The binder covers a stretch of β-sheet on its target, together with the neighbouring loops, a surface that mixes aromatic and aliphatic side chains with a cluster of acidic ones. The target is a DUF3768 domain-containing protein from Alphaproteobacteria. The binder is a 76-residue minibinder that meets it mainly through four strands and a C-terminal tail.

Target sequence: MTLTKAQSDISRRRDVFSADLVQGARADRIRQLNDRLRCQGDGGRVMITAGVAALPAAVQASIFAAIRSFAAFDGANDPFDEHDFGVVRTDATCACWKIDYYDRTLTAYSPDPAIPAVTIRVLTIMLGAEF

Starting binder: MKYTKEQAIELIKTADEKDMLRYKQVGNSIVYKGYGFLKNKKGELVLHAFRIIKDIKTDTYIVMASSEEDLKESNQ

Backbone model:
Amino acid sequence: MTLTKAQSDISRRRDVFSADLVQGARADRIRQLNDRLRCQGDGGRVMITAGVAALPAAVQASIFAAIRSFAAFDGANDPFDEHDFGVVRTDATCACWKIDYYDRTLTAYSPDPAIPAVTIRVLTIMLGAEF
Amino acid sequence: MKYTKEQAIELIKTADEKDMLRYKQVGNSIVYKGYGFLKNKKGELVLHAFRIIKDIKTDTYIVMASSEEDLKESNQ
């Protein structure tokens, strides 16, 4: 469902201020859900590419640990403040991780990424050489 | 798997058409985040969740994407 026309006129100024607060709270909630998935493995699905899966188990564990402890968010890599992407480096490997929000059928963008009941949240881990 | 520049442009275009695109300019780059479509070898439209970084000066694209086909296959 798209946003209503009320967000574009004078009576909508009240709605716009309210929508700004709701969008800020939604963004905070999305960030919290993303951090929970990345740091604790909860609330979503974790996928690794074939390239990651082919690495020795100890190297994979190092990548996963670096992702769990990642804190280097800034305006360049996190312009939407959702904590949904990062690059990690271990001694031998450069990897990236990203979090995406699908609907419950995996066929479209989630209707609302701040609502777990309508979202499948997916953390994908891939090698730097794969992109 | 690497994506071509043409595929990056198609992902951005289809994401924008479906209102599934956000972007922001950061310095000399544009960061796109979205959900767009590419055809598979059978000609079927497949959803790809992407982050694309466009370098404005060089007109080059770095594509980090995953497809819903890969996601459904991993559920087996």
């Amino acid at each position: 469902m798209t946003l209503t026309k009320a967000q574009s006129d004078i009576s909508r100024r009240r709605d716009v201020f309210s929508a700004d607060l709701v969008q800020g709270a939604r963004a905070d909630r999305i960030r919290q859900l993303n951090d929970r998935l990345r740091c604790q493995g909860d609330g979503g699905r974790v996928m690794i590419t074939a390239g990651v899966a082919a690495l020795p188990a100890a190297v994979q564990a190092s990548i996963f640990a670096a992702i769990r402890s990642f804190a280097a968010f800034d305006g360049a890599n996190d312009p939407f403040d959702e904590h949904d992407f990062g690059v990690v480096r271990t001694d031998a490997t450069c990897a990236c991780w990203k979090i995406d929000y699908y609907d419950r059928t995996l066929t479209a963008y989630s209707p609302d990424p701040a609502i777990p009941a309508v979202t499948i949240r997916v953390l994908t881990i891939m090698l730097g050489a794969e992109f | 798997m690497k994506y071509t520049k043409e595929q990056a442009i198609e992902l951005i275009k289809t994401a924008d058409e479906k209102d599934m695109l956000r972007y922001k300019q950061v310095g000399n780059s544009i960061v796109y985040k979205g959900y767009g479509f590419l055809k598979n070898k059978k000609g079927e439209l497949v959803l790809h969740a992407f982050r694309i970084i466009k370098d404005i000066k060089t007109d080059t694209y770095i594509v980090m994407a995953s497809s819903e086909e890969d996601l459904k296959e991993s559920n087996q």

All structures and outcomes here are computed predictions, and none has been checked by experiment. Each step changes the reference, meaning the best binder so far, and is compared with it. Changes carry forward only when they produce a new reference.

## Step 1: V63→Y and K72→N

Binder V63, on strand 4, grazes target F131, while K72 in the tail rests on target L106. The predicted consequence for complex formation is a large loss. Y63 still only grazes target F131, and N72 has no steady contact. These small differences do not explain so large a drop.

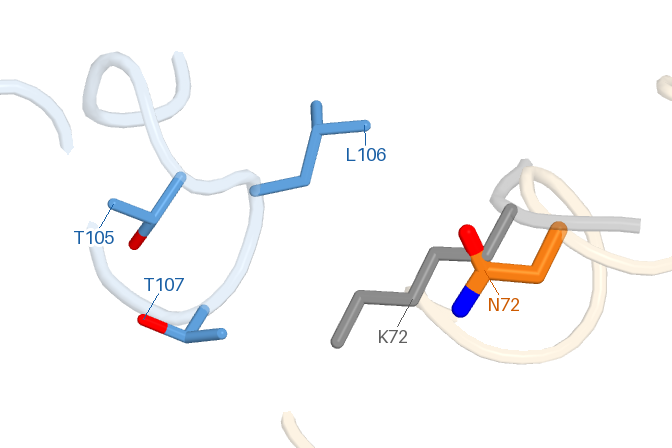
K72→N near target T105, L106 and T107, with the old side chain gray, the new one orange and target residues blue. These views use one predicted model apiece and draw its polar contacts as dashes; the text counts only contacts that most of the models share.

## Step 2: K24→H and L47→M

Binder K24, on strand 1, lies against target P79 and F80 and hydrogen-bonds to the P79 backbone. L47, on strand 3, touches target Y102, T107 and A108. The pair leaves predicted binding essentially unchanged. H24 keeps target P79 and bonds to the A76 backbone, while M47 keeps all of leucine's partners, so both appear to be adequate substitutes.

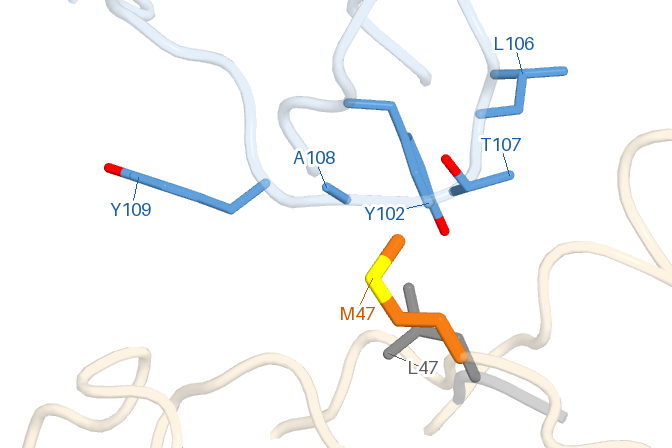
L47→M beside target Y102 and L106 through Y109.

## Step 3: K24→E and K72→R

The binder lysine on target P79 and F80 reverses its charge, and the one on target L106 becomes arginine. Following these changes, the modelled complex is about equally stable. E24 keeps the packing without the hydrogen bond, and R72 adds bonds to the backbone of target T105 and L106. These bonds may offset each other or simply matter little.

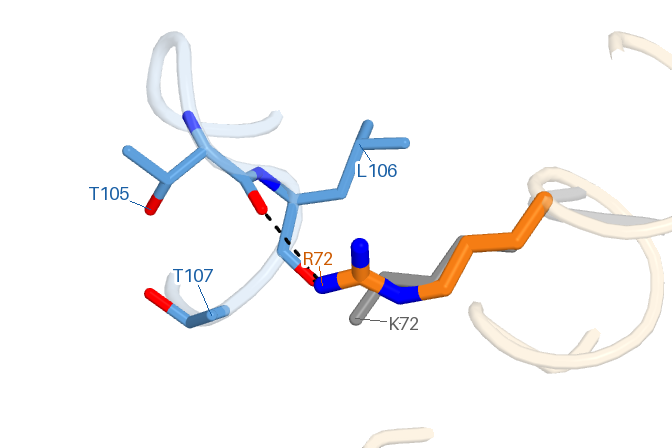
K72→R beside target T105, L106 and T107.

## Step 4: A49→V and A65→I

Binder A49, on strand 3, hydrogen-bonds through its backbone to target K98 and sits against D100 and Y102. A65, on strand 4, brushes target K98 and M126. The pair is a large loss for predicted binding. The binder can no longer be placed reliably on the target. Branched side chains may not fit where the alanines sit, though either could be responsible.

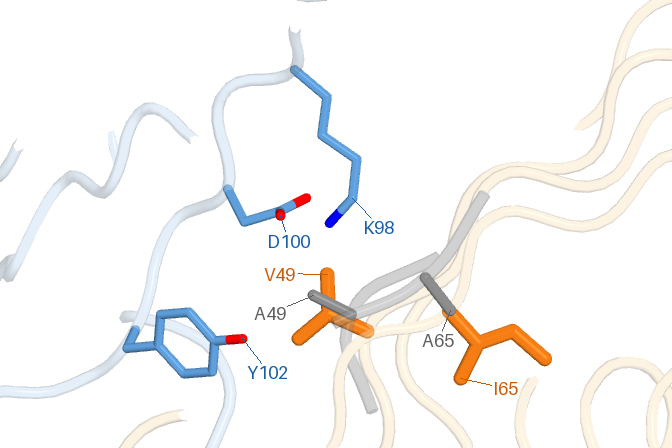
A49→V and A65→I with target K98, D100 and Y102.

## Step 5: L71→V and K72→G

In the binder's tail, L71 touches target M47, Y102, L106 and V122, and K72 touches target L106. For complex formation, the prediction is no real difference. V71 reaches the same four residues, while G72 nearly loses contact, suggesting that the lysine contributes little.

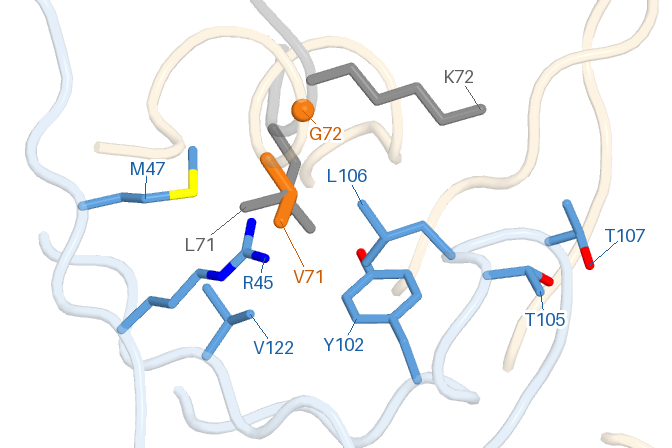
L71→V and K72→G with target M47, Y102, L106 and V122.

## Step 6: V26→F and Y35→Q

Binder V26, on strand 1, touches target A76. Y35, on strand 2, lies against target D100, Y101 and Y109 and bonds to the Y101 backbone. The changes leave computed binding about the same. F26 adds target G75. Q35 keeps the backbone bond, adds another to target Y109 and touches Y102 and Y109, perhaps compensating for the lost ring.

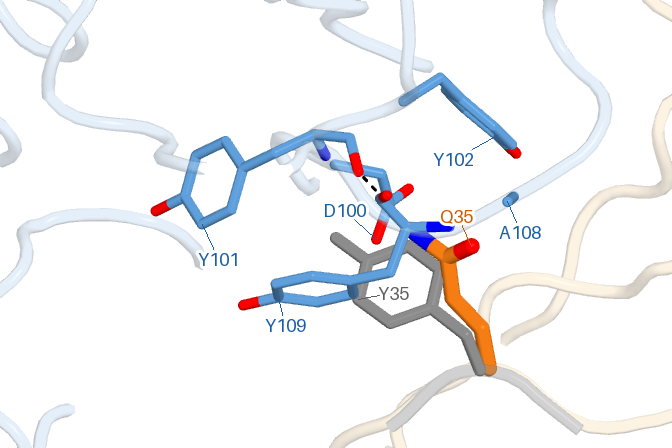
Y35→Q among target D100, Y101, Y102, A108 and Y109.

## Step 7: S66→L and L71→W

Binder S66, on strand 4, hydrogen-bonds to target K98, and L71 occupies the hydrophobic patch around target L106. With both enlarged, the complex is predicted to be less stable. L66 trades the hydrogen bond for contact with target T124 and M126, W71 adds target R45, and binder I62 leaves target F131. The lost bond or the added bulk could be the cost.

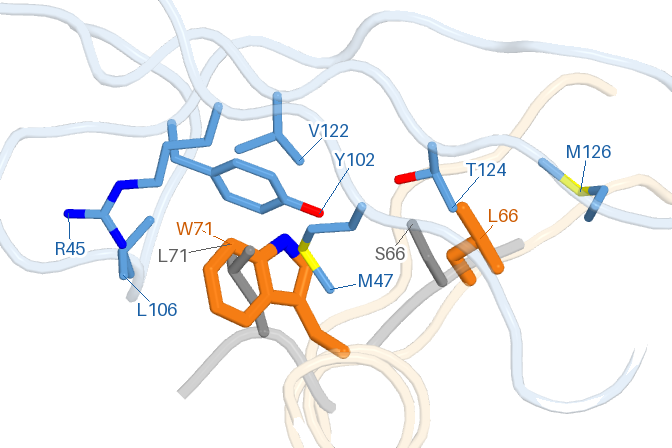
L71→W and S66→L with target R45, M47, Y102, L106, V122, T124 and M126.

## Step 8: M64→V and A65→W

On binder strand 4, M64 nestles against target F85, C96 and F131, while A65 skims target K98 and M126. This pair is a large loss for modelled binding. The binder shifts: V64 retains only target F85, W65 meets target F85 and K98, and the tail loses contacts. As in step 4, enlarging position 65 may crowd the interface.

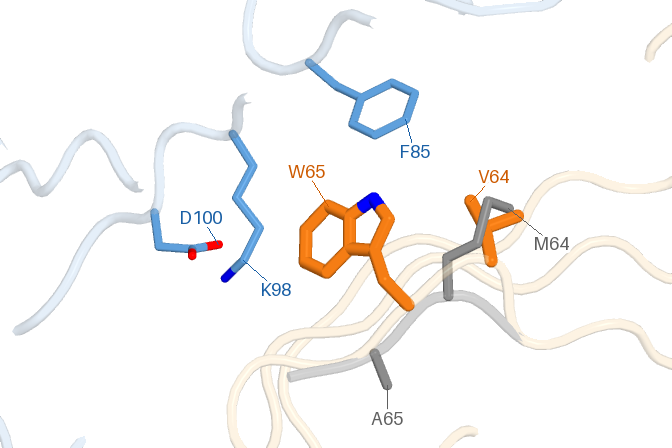
M64→V and A65→W near target F85, K98 and D100, with the old binder laid onto the new pose.

## Step 9: K72→Y and S74→Q

Binder K72 rests on target L106, and S74 on target M47. The predicted effect on complex formation is a gain, and this design becomes the reference. Y72 and Q74 form backbone-to-backbone hydrogen bonds with target I48 and V46, respectively. Y72 also touches target T49 and A50, and Q74 touches target V46, I48 and F64.

Binder L71 moves from target Y102, L106 and V122 to T49 and T124. The tail seems to pair with a target strand, satisfying backbone polar groups while burying side chains.

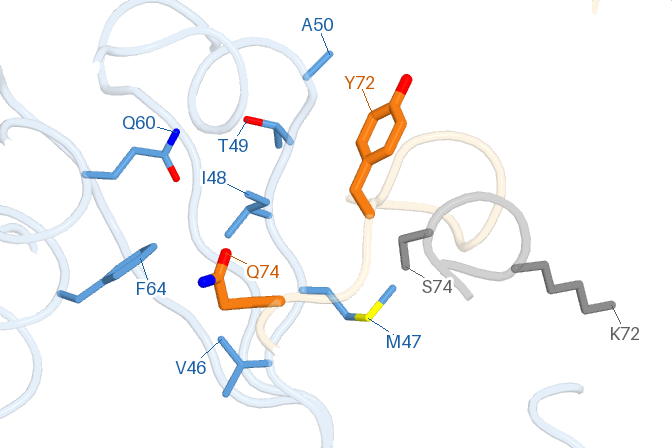
K72→Y and S74→Q along target V46 through A50 and F64, with the old binder laid onto the new pose.

## Step 10: K24→M and R51→W

Binder K24 holds target P79 and F80. R51, on strand 3, forms a salt bridge with target D84, bonds to the N77 backbone and lies on F85. The changes greatly weaken predicted binding. M24 now meets target F70, F85 and V87, and W51 meets target F85, C96, W97, K98, T124 and M126. Since position 24 has tolerated other residues, losing arginine's polar contacts is the likelier cause, despite the new packing.

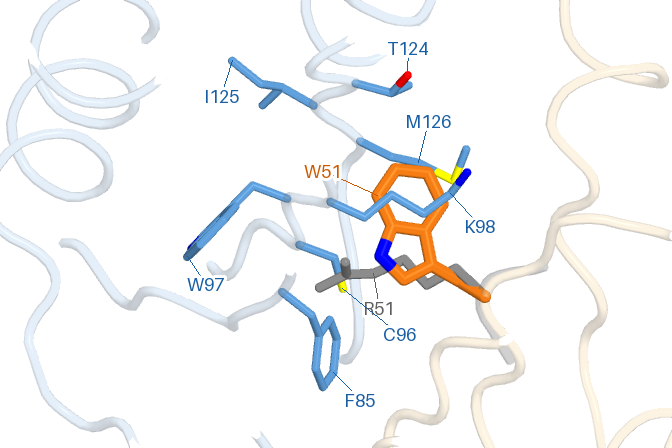
R51→W among target F85, C96, W97, K98, T124 and M126, with the old binder laid onto the new pose.

## Step 11: K33→F and L71→M

Binder K33, on strand 2, forms salt bridges with target D84 and D100 and bonds to the I99 backbone. L71 touches target M47, T49 and T124. After these changes, the modelled complex is much less stable. M71 keeps its partners, but F33 turns to target P79 and F80, and binder V31, I62 and Y72 lose contacts. A bulky ring beside the acidic cluster may disturb the surrounding fit.

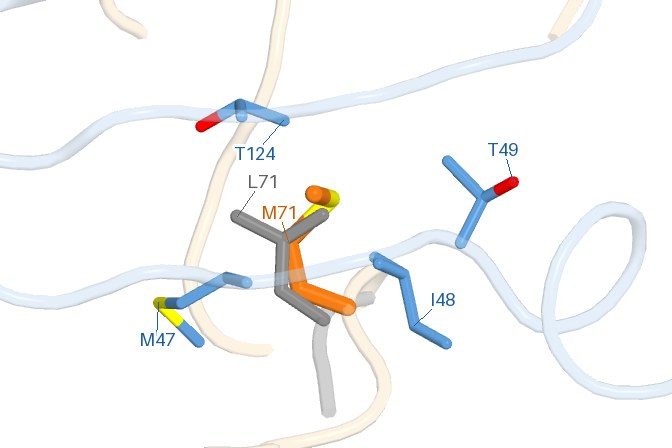
L71→M beside target M47, I48, T49 and T124.

## Step 12: K2→I and E73→R

Binder K2, near the N-terminus, grazes target E130, and E73 in the tail leans on target M47. The pair is predicted to be binding-neutral. I2 only brushes target A129 and E130, and R73 has no lasting contact, so both positions look peripheral.

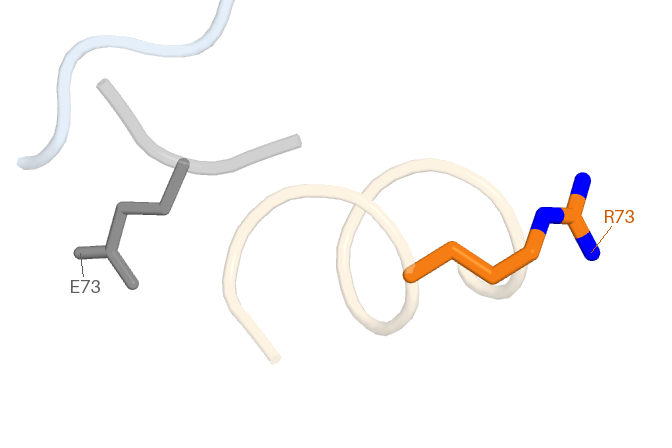
E73→R, with the old binder laid onto the new pose and no target residue close enough to draw.

## Step 13: Y35→M and M64→F

Binder Y35 contacts target D100, Y101, Y102 and Y109 and bonds to the Y101 backbone. M64 sits against target F85, C96 and F131. The computed result for complex formation is a gain, giving a new reference.

M35 keeps the three target tyrosines without the hydrogen bond, and binder F64 keeps methionine's partners. Binder K33 exchanges target I99 and D100 for F80 and E82. Better hydrophobic fit is plausible at either changed site, but their contributions cannot be separated.

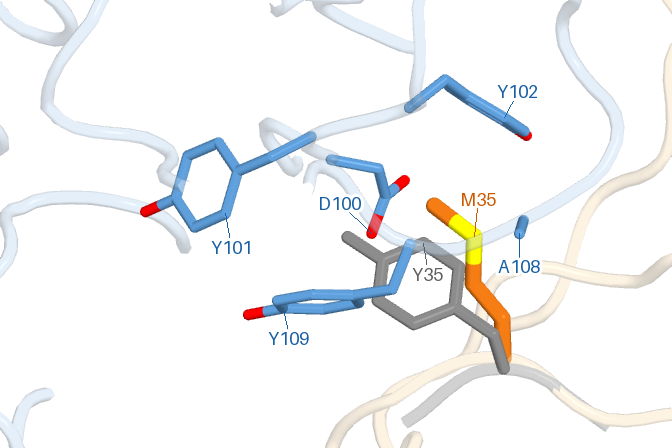
Y35→M among target D100, Y101, Y102, A108 and Y109.

## Step 14: S29→N and E68→L

Binder S29, on strand 2, has no steady target contact, and E68 in the tail just reaches target L106. The changes strengthen predicted binding, and both enter the reference. N29 remains unengaged, whereas L68 covers target Y102, L106 and V122, the patch that binder L71 vacated in step 9. Putting leucine in place of a charge beside this hydrophobic surface probably explains the gain, though it is not tested alone.

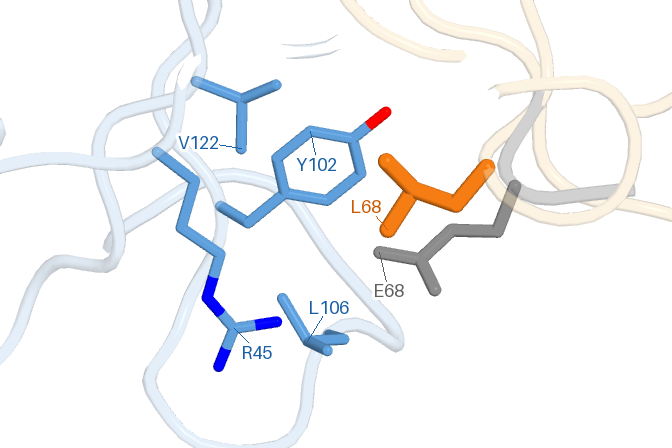
E68→L with target R45, Y102, L106 and V122.

## Step 15: E73→W and Q74→H

Binder E73 touches target M47, while Q74 pairs with the backbone of target V46 and touches V46 and F64. Following the changes, the predicted complex is about as stable as before. W73 adds target R45, and H74 preserves glutamine's contacts, as might be expected where the hydrogen bond uses only backbone atoms.

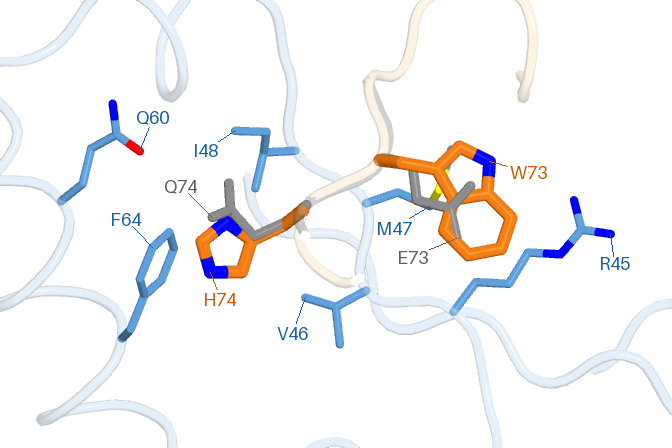
Q74→H and E73→W near target R45, V46, M47 and F64.

## Step 16: R22→W and F64→L

Binder R22, on strand 1, lies on target F80 and forms a salt bridge with E82. Binder F64 touches target F85, C96 and F131. The pair is neutral for computed binding. W22 moves to target Y109, and L64 keeps all three partners. The salt bridge appears replaceable, and position 64 seems not to need a ring.

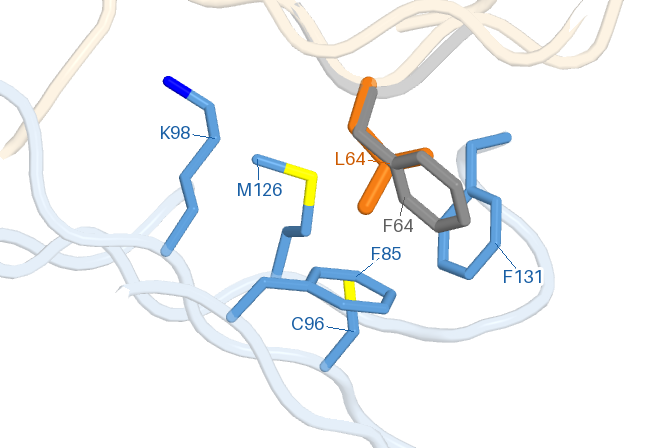
F64→L among target F85, C96, K98, M126 and F131.

## Step 17: N28→D and K41→S

Both residues lie in binder loops without steady target contact. The modelled consequence for complex formation is no appreciable difference. Neither D28 nor S41 engages the target, which probably explains why the altered charge matters little.

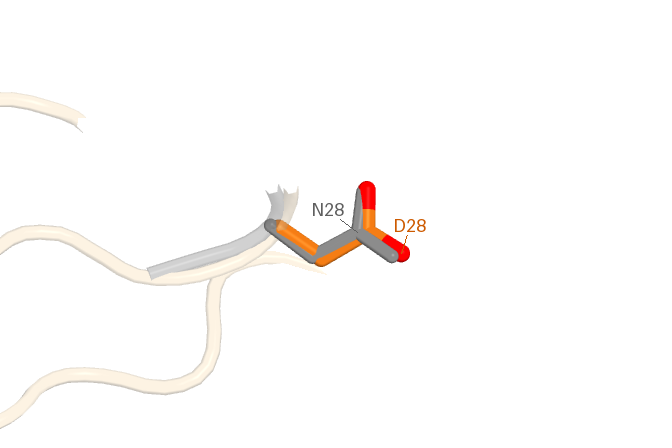
N28→D, with no target residue close enough to draw.

## Step 18: K33→P and I62→N

Binder K33 now touches target F80 and forms salt bridges with E82 and D84, while I62, on strand 4, has no steady contact. The changes leave predicted binding about level. P33 retains only target F80, and N62 stays unengaged. These salt bridges thus look dispensable here, which suggests that step 11 reflects bulk more than lost charge, although the reference differs.

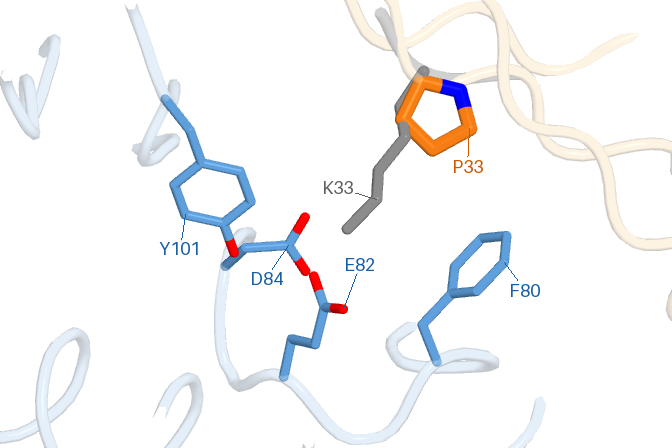
K33→P near target F80, E82, D84 and Y101.

## Step 19: V26→A and F64→V

Binder V26 touches target A76 and P79, and binder F64 meets target F85, C96 and F131. With both made smaller, the computed complex is about equally stable. A26 keeps target P79, while V64 contacts target F85, K98, M126 and F131. That valine is tolerated here points to A65→W as the likelier problem in step 8.

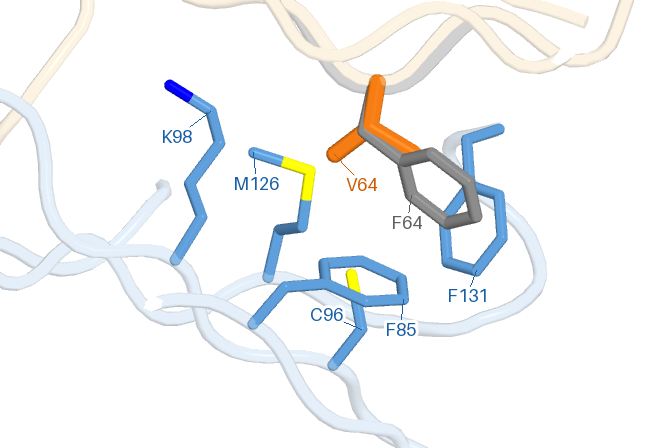
F64→V among target F85, C96, K98, M126 and F131.

## The resulting design

The best design is the reference from step 14, carrying S29→N, Y35→M, M64→F, E68→L, K72→Y and S74→Q. It is predicted to bind far better than the starting binder, and its interface is modelled with confidence.

Final binder: MKYTKEQAIELIKTADEKDMLRYKQVGNNIVYKGMGFLKNKKGELVLHAFRIIKDIKTDTYIVFASSLEDLYEQNQ

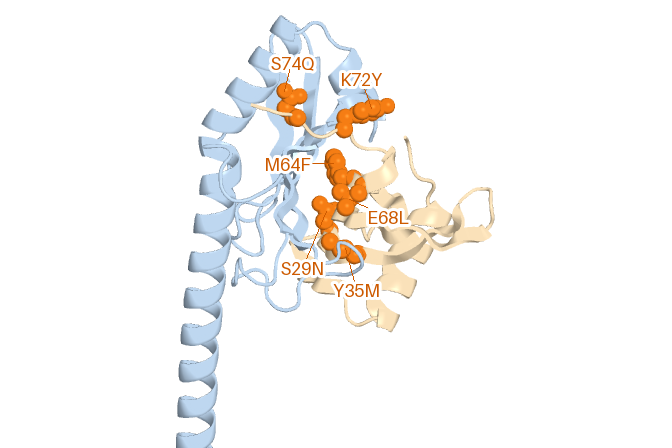
The whole final complex, with the target pale blue, the binder pale orange and side chains that differ from the start as orange spheres.

## What this target wants

The predictions favor a binder tail that pairs its backbone with target V46 and I48, with tyrosine at binder position 72 and glutamine or histidine at 74. Leucines at 68 and 71 then cover the target patches around L106 and M47, respectively.

On the binder's sheet, they favor methionine at 35 against the target's tyrosines and a hydrophobic residue at 64 against target F85 and F131, where phenylalanine, leucine and valine all serve. They also favor keeping binder R51 opposite target D84, binder S66 opposite target K98, and alanines at 49 and 65. Binder positions 22, 24, 26 and 73 accept varied side chains.

The changes to avoid are those seen in predicted losses, chiefly added bulk at binder positions 49, 65 and 66, and aromatic rings at 33, 51, 63 and 71. Because every change comes paired with another, these position-by-position preferences remain inferences.